Design review of a minibinder against a bacterial esterase

The site on this bacterial esterase posed the problem of recognizing a β-strand. Its backbone offered hydrogen bonds that required a closely aligned partner, while its side chains set hydroxyl groups, charges and nonpolar surfaces side by side.

Target sequence: MREEFWFHFPFRVRYSEVDAQAVVFNAHYLTYFDTAITEYFRALGYDYLGEVARTGIDFHTVKTVVEYKAPIRFDEDIEVCVRVARIGRSSINLALAIFAKGSDDLRATGEIIWVATDQKTHQSVAVTEDLRALIASREKALAEG

Starting minibinder, 63 residues: GRVEVTPEELEAFLARNPPLHMVLVPEGDRVNAVVDYRDDDGRLRRVTIDADLARETYVLTFH

This is the structural model for those sequences.
């Protein structure tokens, strides 16, 4: 599974993030996912905020799935891995995994589905060809099956 | 059964009952979440959380 990801983002589980075990388990996984996704697109060379400003097209999350495999703990080094598993006409399916740093010790998985949306009309629109090509340049699994 | 809870009660519930699996489907200011968890006896349970984020109202439906 770890080999499916070209991108990983390191985190140190911080003291405030584990003051209550429930906070880390329930809320902060989504924050880790959102941060890692932001950095994934930055690593692709995609200027997310600039593209939103230029085109008026933003991505909206329409579904999130989290599987909690094992807990993460204060002061632990983890890696949040991100890849694009599928691109539809207007959708991007992001796959995520959290590992203990440098290992195959899986702590959580995630799936997040984004839909490209025109900010003025609130209607779905096609993912741009530039973004589609940029993702395809790094995601070998998106080669035609 | 259905129970309306405050944000604090929801947070306490999830703290006491850490999720194993969660599916969230947002629609506007509303979110439907289906959460699988283990109760105090170790039994697998499911709760549906219907959230109105603008009003900060949460309804839990236990299965």
């Amino acid at each position: 599974m770890r080999e499916e990801f070209w991108f990983h983002f390191p985190f140190r589980v911080r003291y405030s993030e584990v003051d209550a075990q429930a906070v880390v388990f329930n809320a902060h996984y989504l924050t880790y996912f959102d941060t890692a996704i932001t950095e994934y697109f930055r690593a692709l060379g995609y200027d997310y905020l600039g593209e939103v400003a230029r085109t008026g097209i933003d991505f909206h999350t329409v579904k999130t799935v989290v599987e909690y495999k094992a807990p993460i703990r204060f002061d632990e080094d983890i890696e949040v891995c991100v890849r694009v598993a599928r691109i539809g006409r207007s959708s991007i399916n992001l796959a995520l995994a959290i590992f203990a740093k440098g290992s195959d010790d899986l702590r959580a998985t995630g799936e997040i589905i984004w839909v490209a949306t025109d900010q003025k009309t609130h209607q779905s629109v096609a993912v741009t060809e530039d973004l589609r090509a940029l993702i395809a340049s790094r995601e070998k699994a998106l080669a035609e099956g | 059964g259905r129970v309306e809870v405050t944000p604090e009660e929801l947070e306490a519930f999830l703290a006491r009952n850490p999720p194993l699996h969660m599916v969230l489907v947002p629609e506007g200011d509303r979110v439907n979440a289906v959460v699988d968890y283990r109760d105090d006896d170790g039994r697998l349970r499911r709760v549906t959380i219907d959230a109105d984020l603008a009003r900060e109202t949460y309804v839990l439906t236990f299965h």

In the starting design, the binder's second strand lay along this target strand. Binder Leu20, Met22 and Leu24 formed backbone hydrogen bonds with target Tyr68, Val66 and Thr64, respectively. Between them, binder His21 rested against target Val65 and Glu67, and binder Val23 against target Lys63 and Val65. Binder Leu14 and Pro19 both met target Asn26, with Pro19 also reaching target Tyr68.

All structures and effects on binding described here were computed from a structure prediction model's view of the interface, and none was measured. Each trial mutated the incumbent, meaning the best design up to that point.

1. L24Q and P26F, both in the binder's second strand, were together predicted to be beneficial. Gln24 kept leucine's backbone bond to target Thr64 and replaced its packing against that residue with a further hydrogen bond. Pro26 had only grazed the target, whereas Phe26 lay against target Thr61, Val62 and Thr64 and formed a backbone bond with Val62. Replacing proline restores a backbone NH, which plausibly helped extend the pairing, and an amide is a natural partner for threonine. Neither mutation was tested alone, and both were carried forward in the new incumbent.

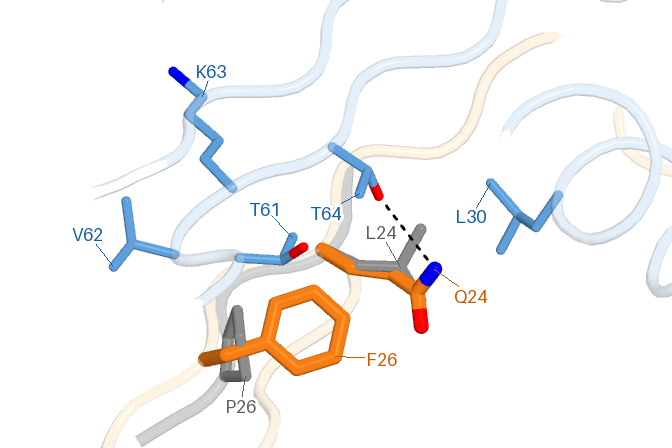
L24Q and P26F are shown with old side chains in gray, new ones in orange, and target Leu30 and Thr61 through Thr64 in blue. Dashes in these pictures mark polar contacts in a single prediction; the description keeps to bonds found in a majority of the models.

2. L20A with F26M left predicted affinity about level, and the incumbent stayed. The binder nevertheless adopted another pose. Ala20 lost the backbone bond to target Tyr68, only brushing it and Lys69. Met26 gave up phenylalanine's packing and bonded to the backbone of target Thr64 instead of Val62. This suggested that the strand could slide into a different register, or alignment of paired residues, at little modelled cost.

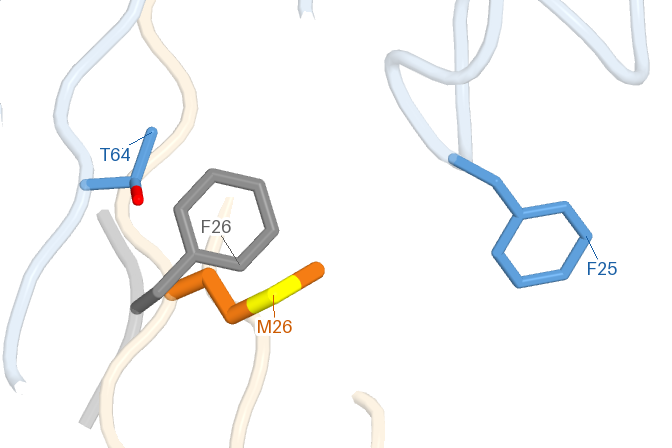
F26M is shown near target Phe25 and Thr64, with the old binder laid onto the new pose.

3. M22K, in the middle of the pairing strand, was predicted to be neutral and was not kept. Lys22 made the same backbone hydrogen bond to target Val66 as methionine had. Because that bond used only main-chain atoms, the position could apparently accept a flexible, charged side chain.

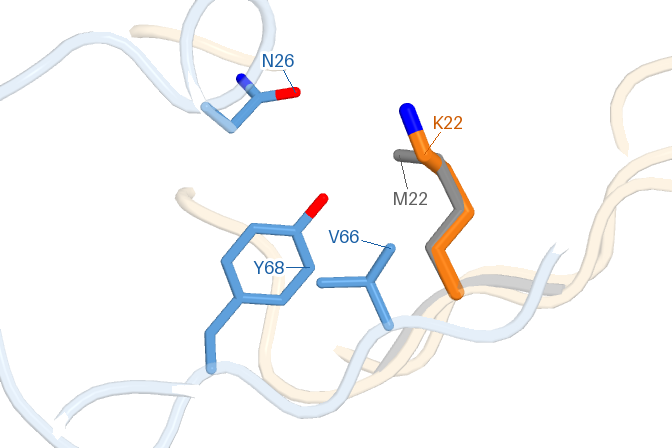
M22K is shown with target Asn26, Val66 and Tyr68.

4. M22L made no appreciable difference to the modelled interaction. Leu22 retained the backbone bond to target Val66 and added packing against Val66 and Tyr68, both reasonable neighbors for a branched hydrocarbon. Meanwhile, binder Phe26 lost its contact with target Thr64. The gain and the loss may have offset each other, and the incumbent kept Met22.

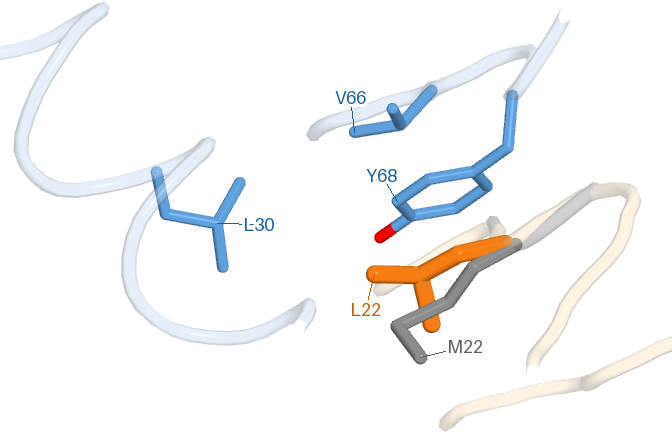
M22L appears beside target Leu30, Val66 and Tyr68.

5. L14Q in the first helix and P19D in the following loop gave a poorer predicted binder, which was set aside. The pose changed. Binder Leu14 had been in marginal contact with target Asn26, whereas Gln14 leaned on target Ala22 and hydrogen-bonded to the backbone of target Val23. Asp19 lost proline's contacts with target Asn26 and Tyr68 and only skimmed target Gln21. Exchanging a rigid, nonpolar ring for a carboxylate may have unseated this end of the strand, although the two mutations were not separated.

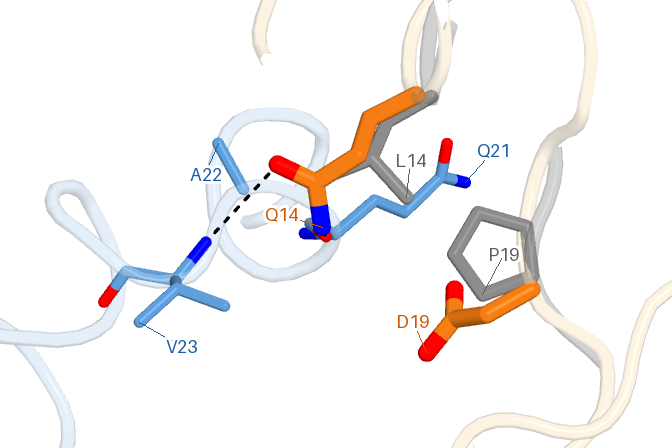
L14Q and P19D are shown with target Gln21, Ala22 and Val23, with the old binder superimposed on the new pose.

6. With L20I, predicted affinity held steady and the incumbent remained. Ile20 preserved the backbone hydrogen bond that Leu20 had made to target Tyr68. Moving the side chain's branch point seemed to matter little at a position that engaged the target through its main chain.

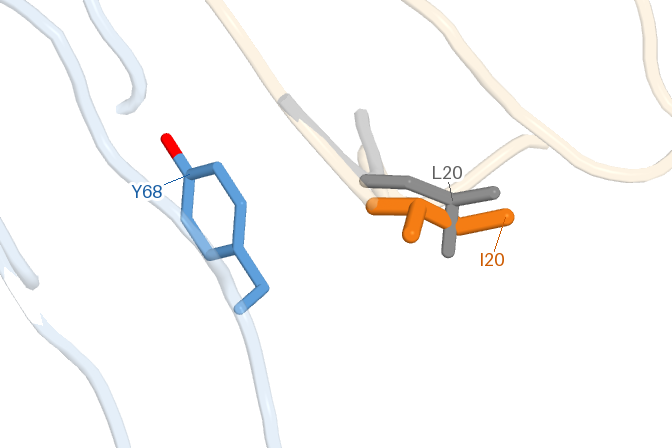
L20I is shown next to target Tyr68.

7. The combination of L14K and L20Q was predicted to be neutral, and neither mutation was adopted. Lys14 had no persistent target contact, where leucine had had a faint one with target Asn26. Gln20 maintained the backbone bond to target Tyr68, while binder Phe26 ceased to rest on target Thr64. Neither leucine side chain therefore appeared essential to the modelled interface.

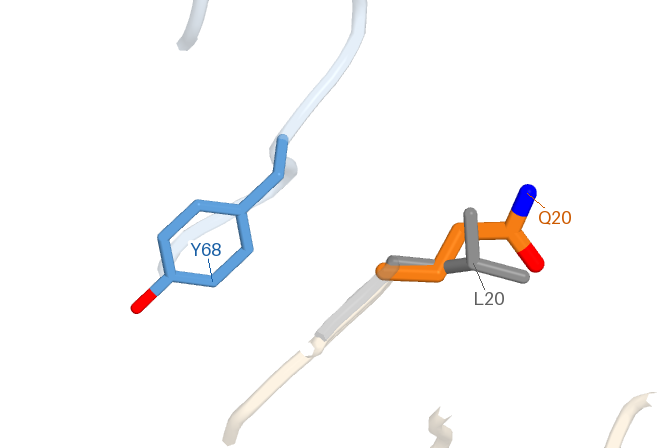
The L20Q mutation of this pair is shown with target Tyr68.

8. V25P with F26M made predicted affinity fall sharply, and the pair was discarded. In the incumbent, Val25 had lightly touched target Val62 and Lys63, and Phe26 had supplied both packing and a backbone bond. The variant could not be placed reliably on the target, so no new contacts could be read. Proline lacks an amide hydrogen and tends to distort strands, making it a likely cause. F26M had also been tolerated in trial 2, but with another partner mutation and pose, so that attribution remained an inference.

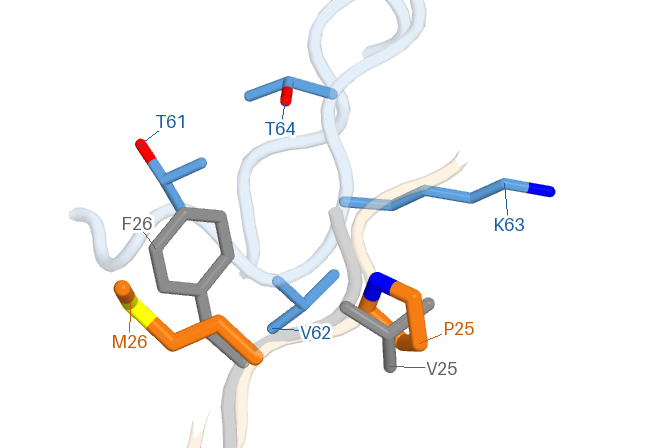
V25P and F26M are shown along target Thr61 through Thr64, with the variant laid onto the earlier design's pose.

9. Q24I and F26W were jointly predicted to be strongly deleterious and went no further. Ile24 held the backbone bond to target Thr64 but lost glutamine's additional hydrogen bond. Trp26 kept the backbone bond to target Val62 and the contacts with Thr61 and Thr64, while its packing moved from Val62 to Lys63. The missing polar contact or a poorer fit of the larger ring could have contributed, though these modest changes did not fully explain so large a drop.

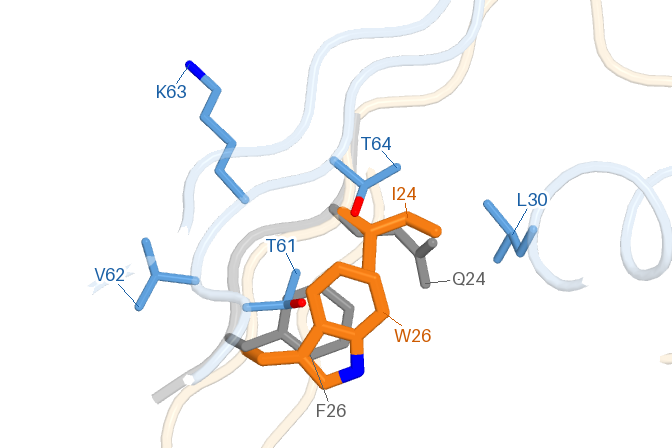
Q24I and F26W appear with target Leu30 and Thr61 through Thr64.

10. P19H with V23D produced a much poorer predicted binder, leaving the incumbent in place. Binder Pro19 had rested against target Asn26 and Tyr68, and binder Val23 against target Val65, but the variant had no dependable binding geometry. Aspartate is a poor strand former and is costly to bury against a valine, which offered one explanation. Removing the loop proline may also have mattered.

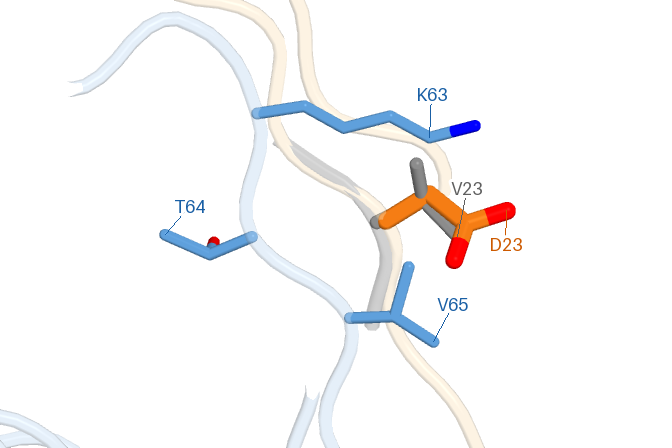
V23D is shown near target Lys63, Thr64 and Val65, with the variant placed in the earlier design's pose.

11. L20Q alone left the modelled interaction about as strong as before and was not retained. Like leucine, Gln20 bonded to the backbone of target Tyr68, supporting the view that this position did not need a hydrophobic side chain. Comparison with trial 7 suggested that L14K had also had little net effect there.

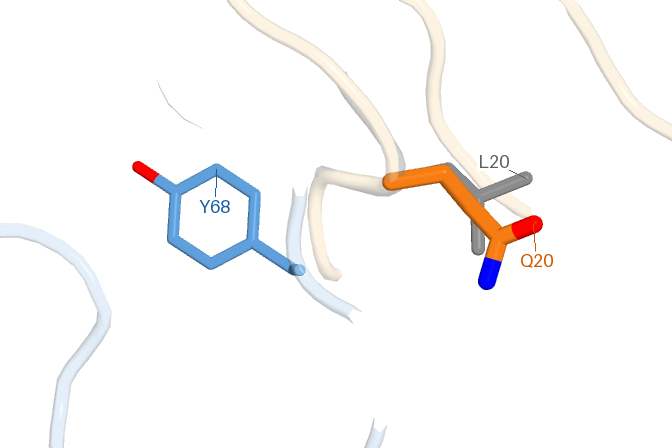
L20Q is drawn alongside target Tyr68.

12. After V23Y and Q24W, the modelled interaction became much weaker, and both were dropped. The binder sat differently, with Tyr23 touching target Glu67 as well as the original partner, Val65. Trp24 lost glutamine's bonds to target Thr64 and paired with the backbone of target Val66. The two bulky rings may have fitted poorly in the original register, and the added contact at binder position 23 evidently did not compensate.

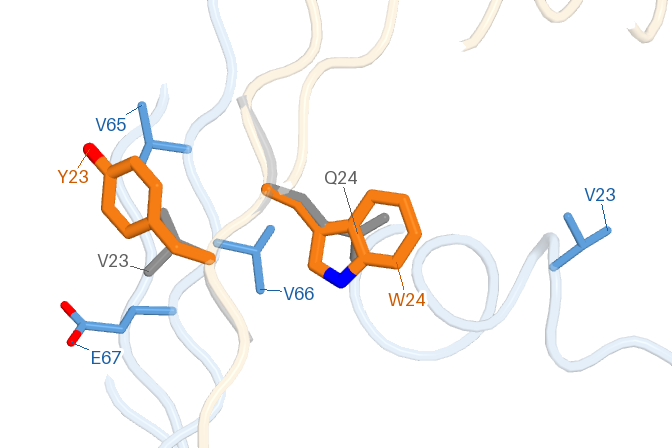
V23Y and Q24W are shown with target Val23, Val65, Val66 and Glu67, with the old binder overlaid on the new pose.

13. L20I with Q24F was predicted to be deleterious, so the incumbent stood. In an altered pose, Ile20 lost the backbone bond to target Tyr68 and only just reached target Lys69. Phe24 left target Thr64, bonded to the backbone of target Val66 and nestled against target Val23 and Val24. Since L20I alone had been neutral, Q24F was the more probable cause, perhaps because an aromatic ring could not supply the polar contact that helped hold the register.

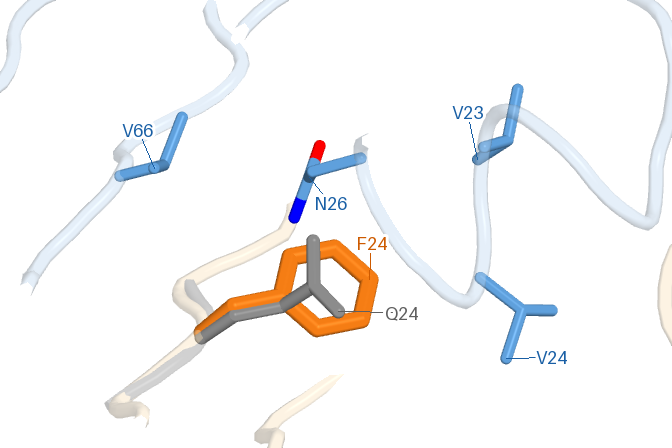
Q24F is shown among target Val23, Val24, Asn26 and Val66, with the old binder laid onto the new pose.

14. H21R, in the pairing strand, raised predicted affinity. In the incumbent, His21 had lain against target Val65 and Glu67 and hydrogen-bonded to Glu67. Arg21 gave up the Val65 contact but stayed against Glu67 and formed a salt bridge with it. Arginine is reliably positive, whereas histidine is mostly uncharged near neutral pH, so it probably complemented the carboxylate better. The mutation joined Gln24 and Phe26 in the new incumbent.

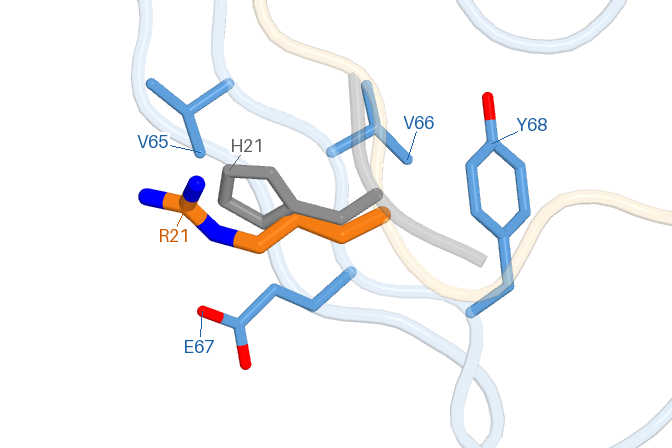
H21R is shown with target Val65, Val66, Glu67 and Tyr68.

15. P7R and E8A, in the binder's first helix, were predicted to be neutral and were not carried forward. Neither position made sustained contact with the target before or after mutation. The pair made the binder more positive, so the result suggested that added charge was of little use without a nearby partner.

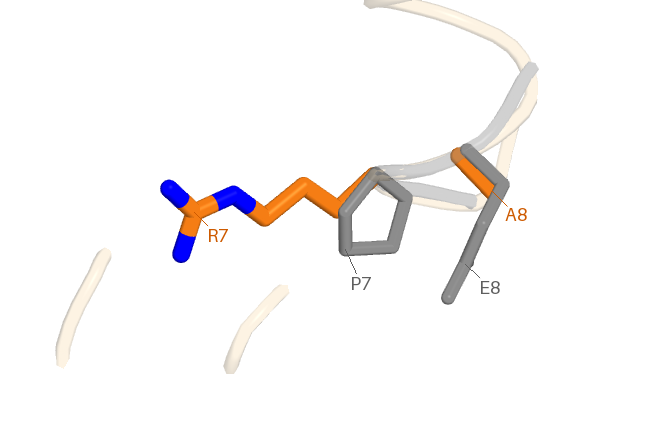
P7R and E8A are shown with the old binder laid onto the new pose and no target residue close enough to draw.

16. V34T, in the binder's third strand, left predicted affinity essentially unchanged, and the incumbent was retained. Neither valine nor the similarly shaped threonine engaged the target consistently, so the new hydroxyl presumably had nothing to contribute to the interface.

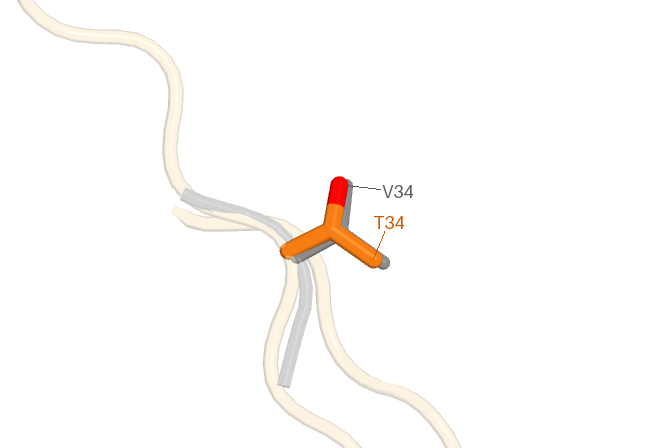
V34T is shown with no target residue near enough to be drawn.

The best design overall came from trial 14. It carried L24Q, P26F and H21R, had a confidently modelled interface, and was a far better predicted binder than the starting design.

Final sequence: GRVEVTPEELEAFLARNPPLRMVQVFEGDRVNAVVDYRDDDGRLRRVTIDADLARETYVLTFH

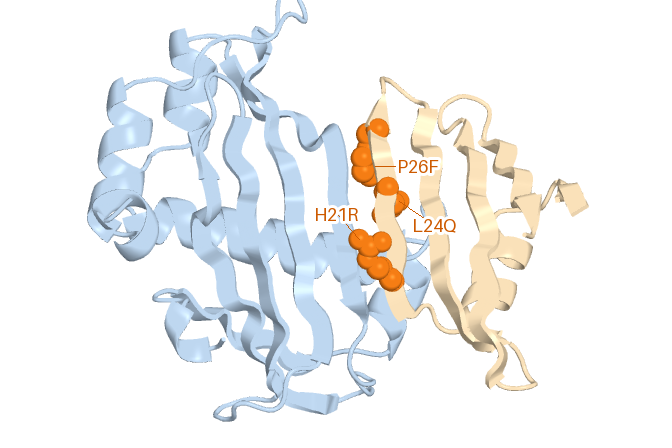
The whole final complex is shown with the target in pale blue, the binder in pale orange, and the side chains changed by H21R, L24Q and P26F as orange spheres.

The predictions favored a continuous binder strand whose positions 20, 22, 24 and 26 paired with the backbone of target Tyr68, Val66, Thr64 and Val62. Along it, they favored arginine at 21 to meet target Glu67, and the combination of a hydrogen-bonding glutamine at 24 beside target Thr64 with a phenylalanine at 26 covering target Thr61, Val62 and Thr64. The best design also kept compact nonpolar residues at 19 and 23, proline against target Tyr68 and valine against target Val65, although neither was mutated alone. Binder positions 20 and 22 accepted both polar and nonpolar side chains, and mutations away from the interface brought no predicted gain.

The predictions disfavored variants with a proline at binder position 25, a hydrophobic replacement for Gln24, aspartate or tyrosine at 23, tryptophan at 26, or the loss of Pro19. Each of these cautions came from paired mutations, with the repeated declines on replacing Gln24 giving the most consistent warning. Overall, the modelled site preferred intact backbone pairing, with charged, polar and nonpolar side chains each set opposite a matching partner.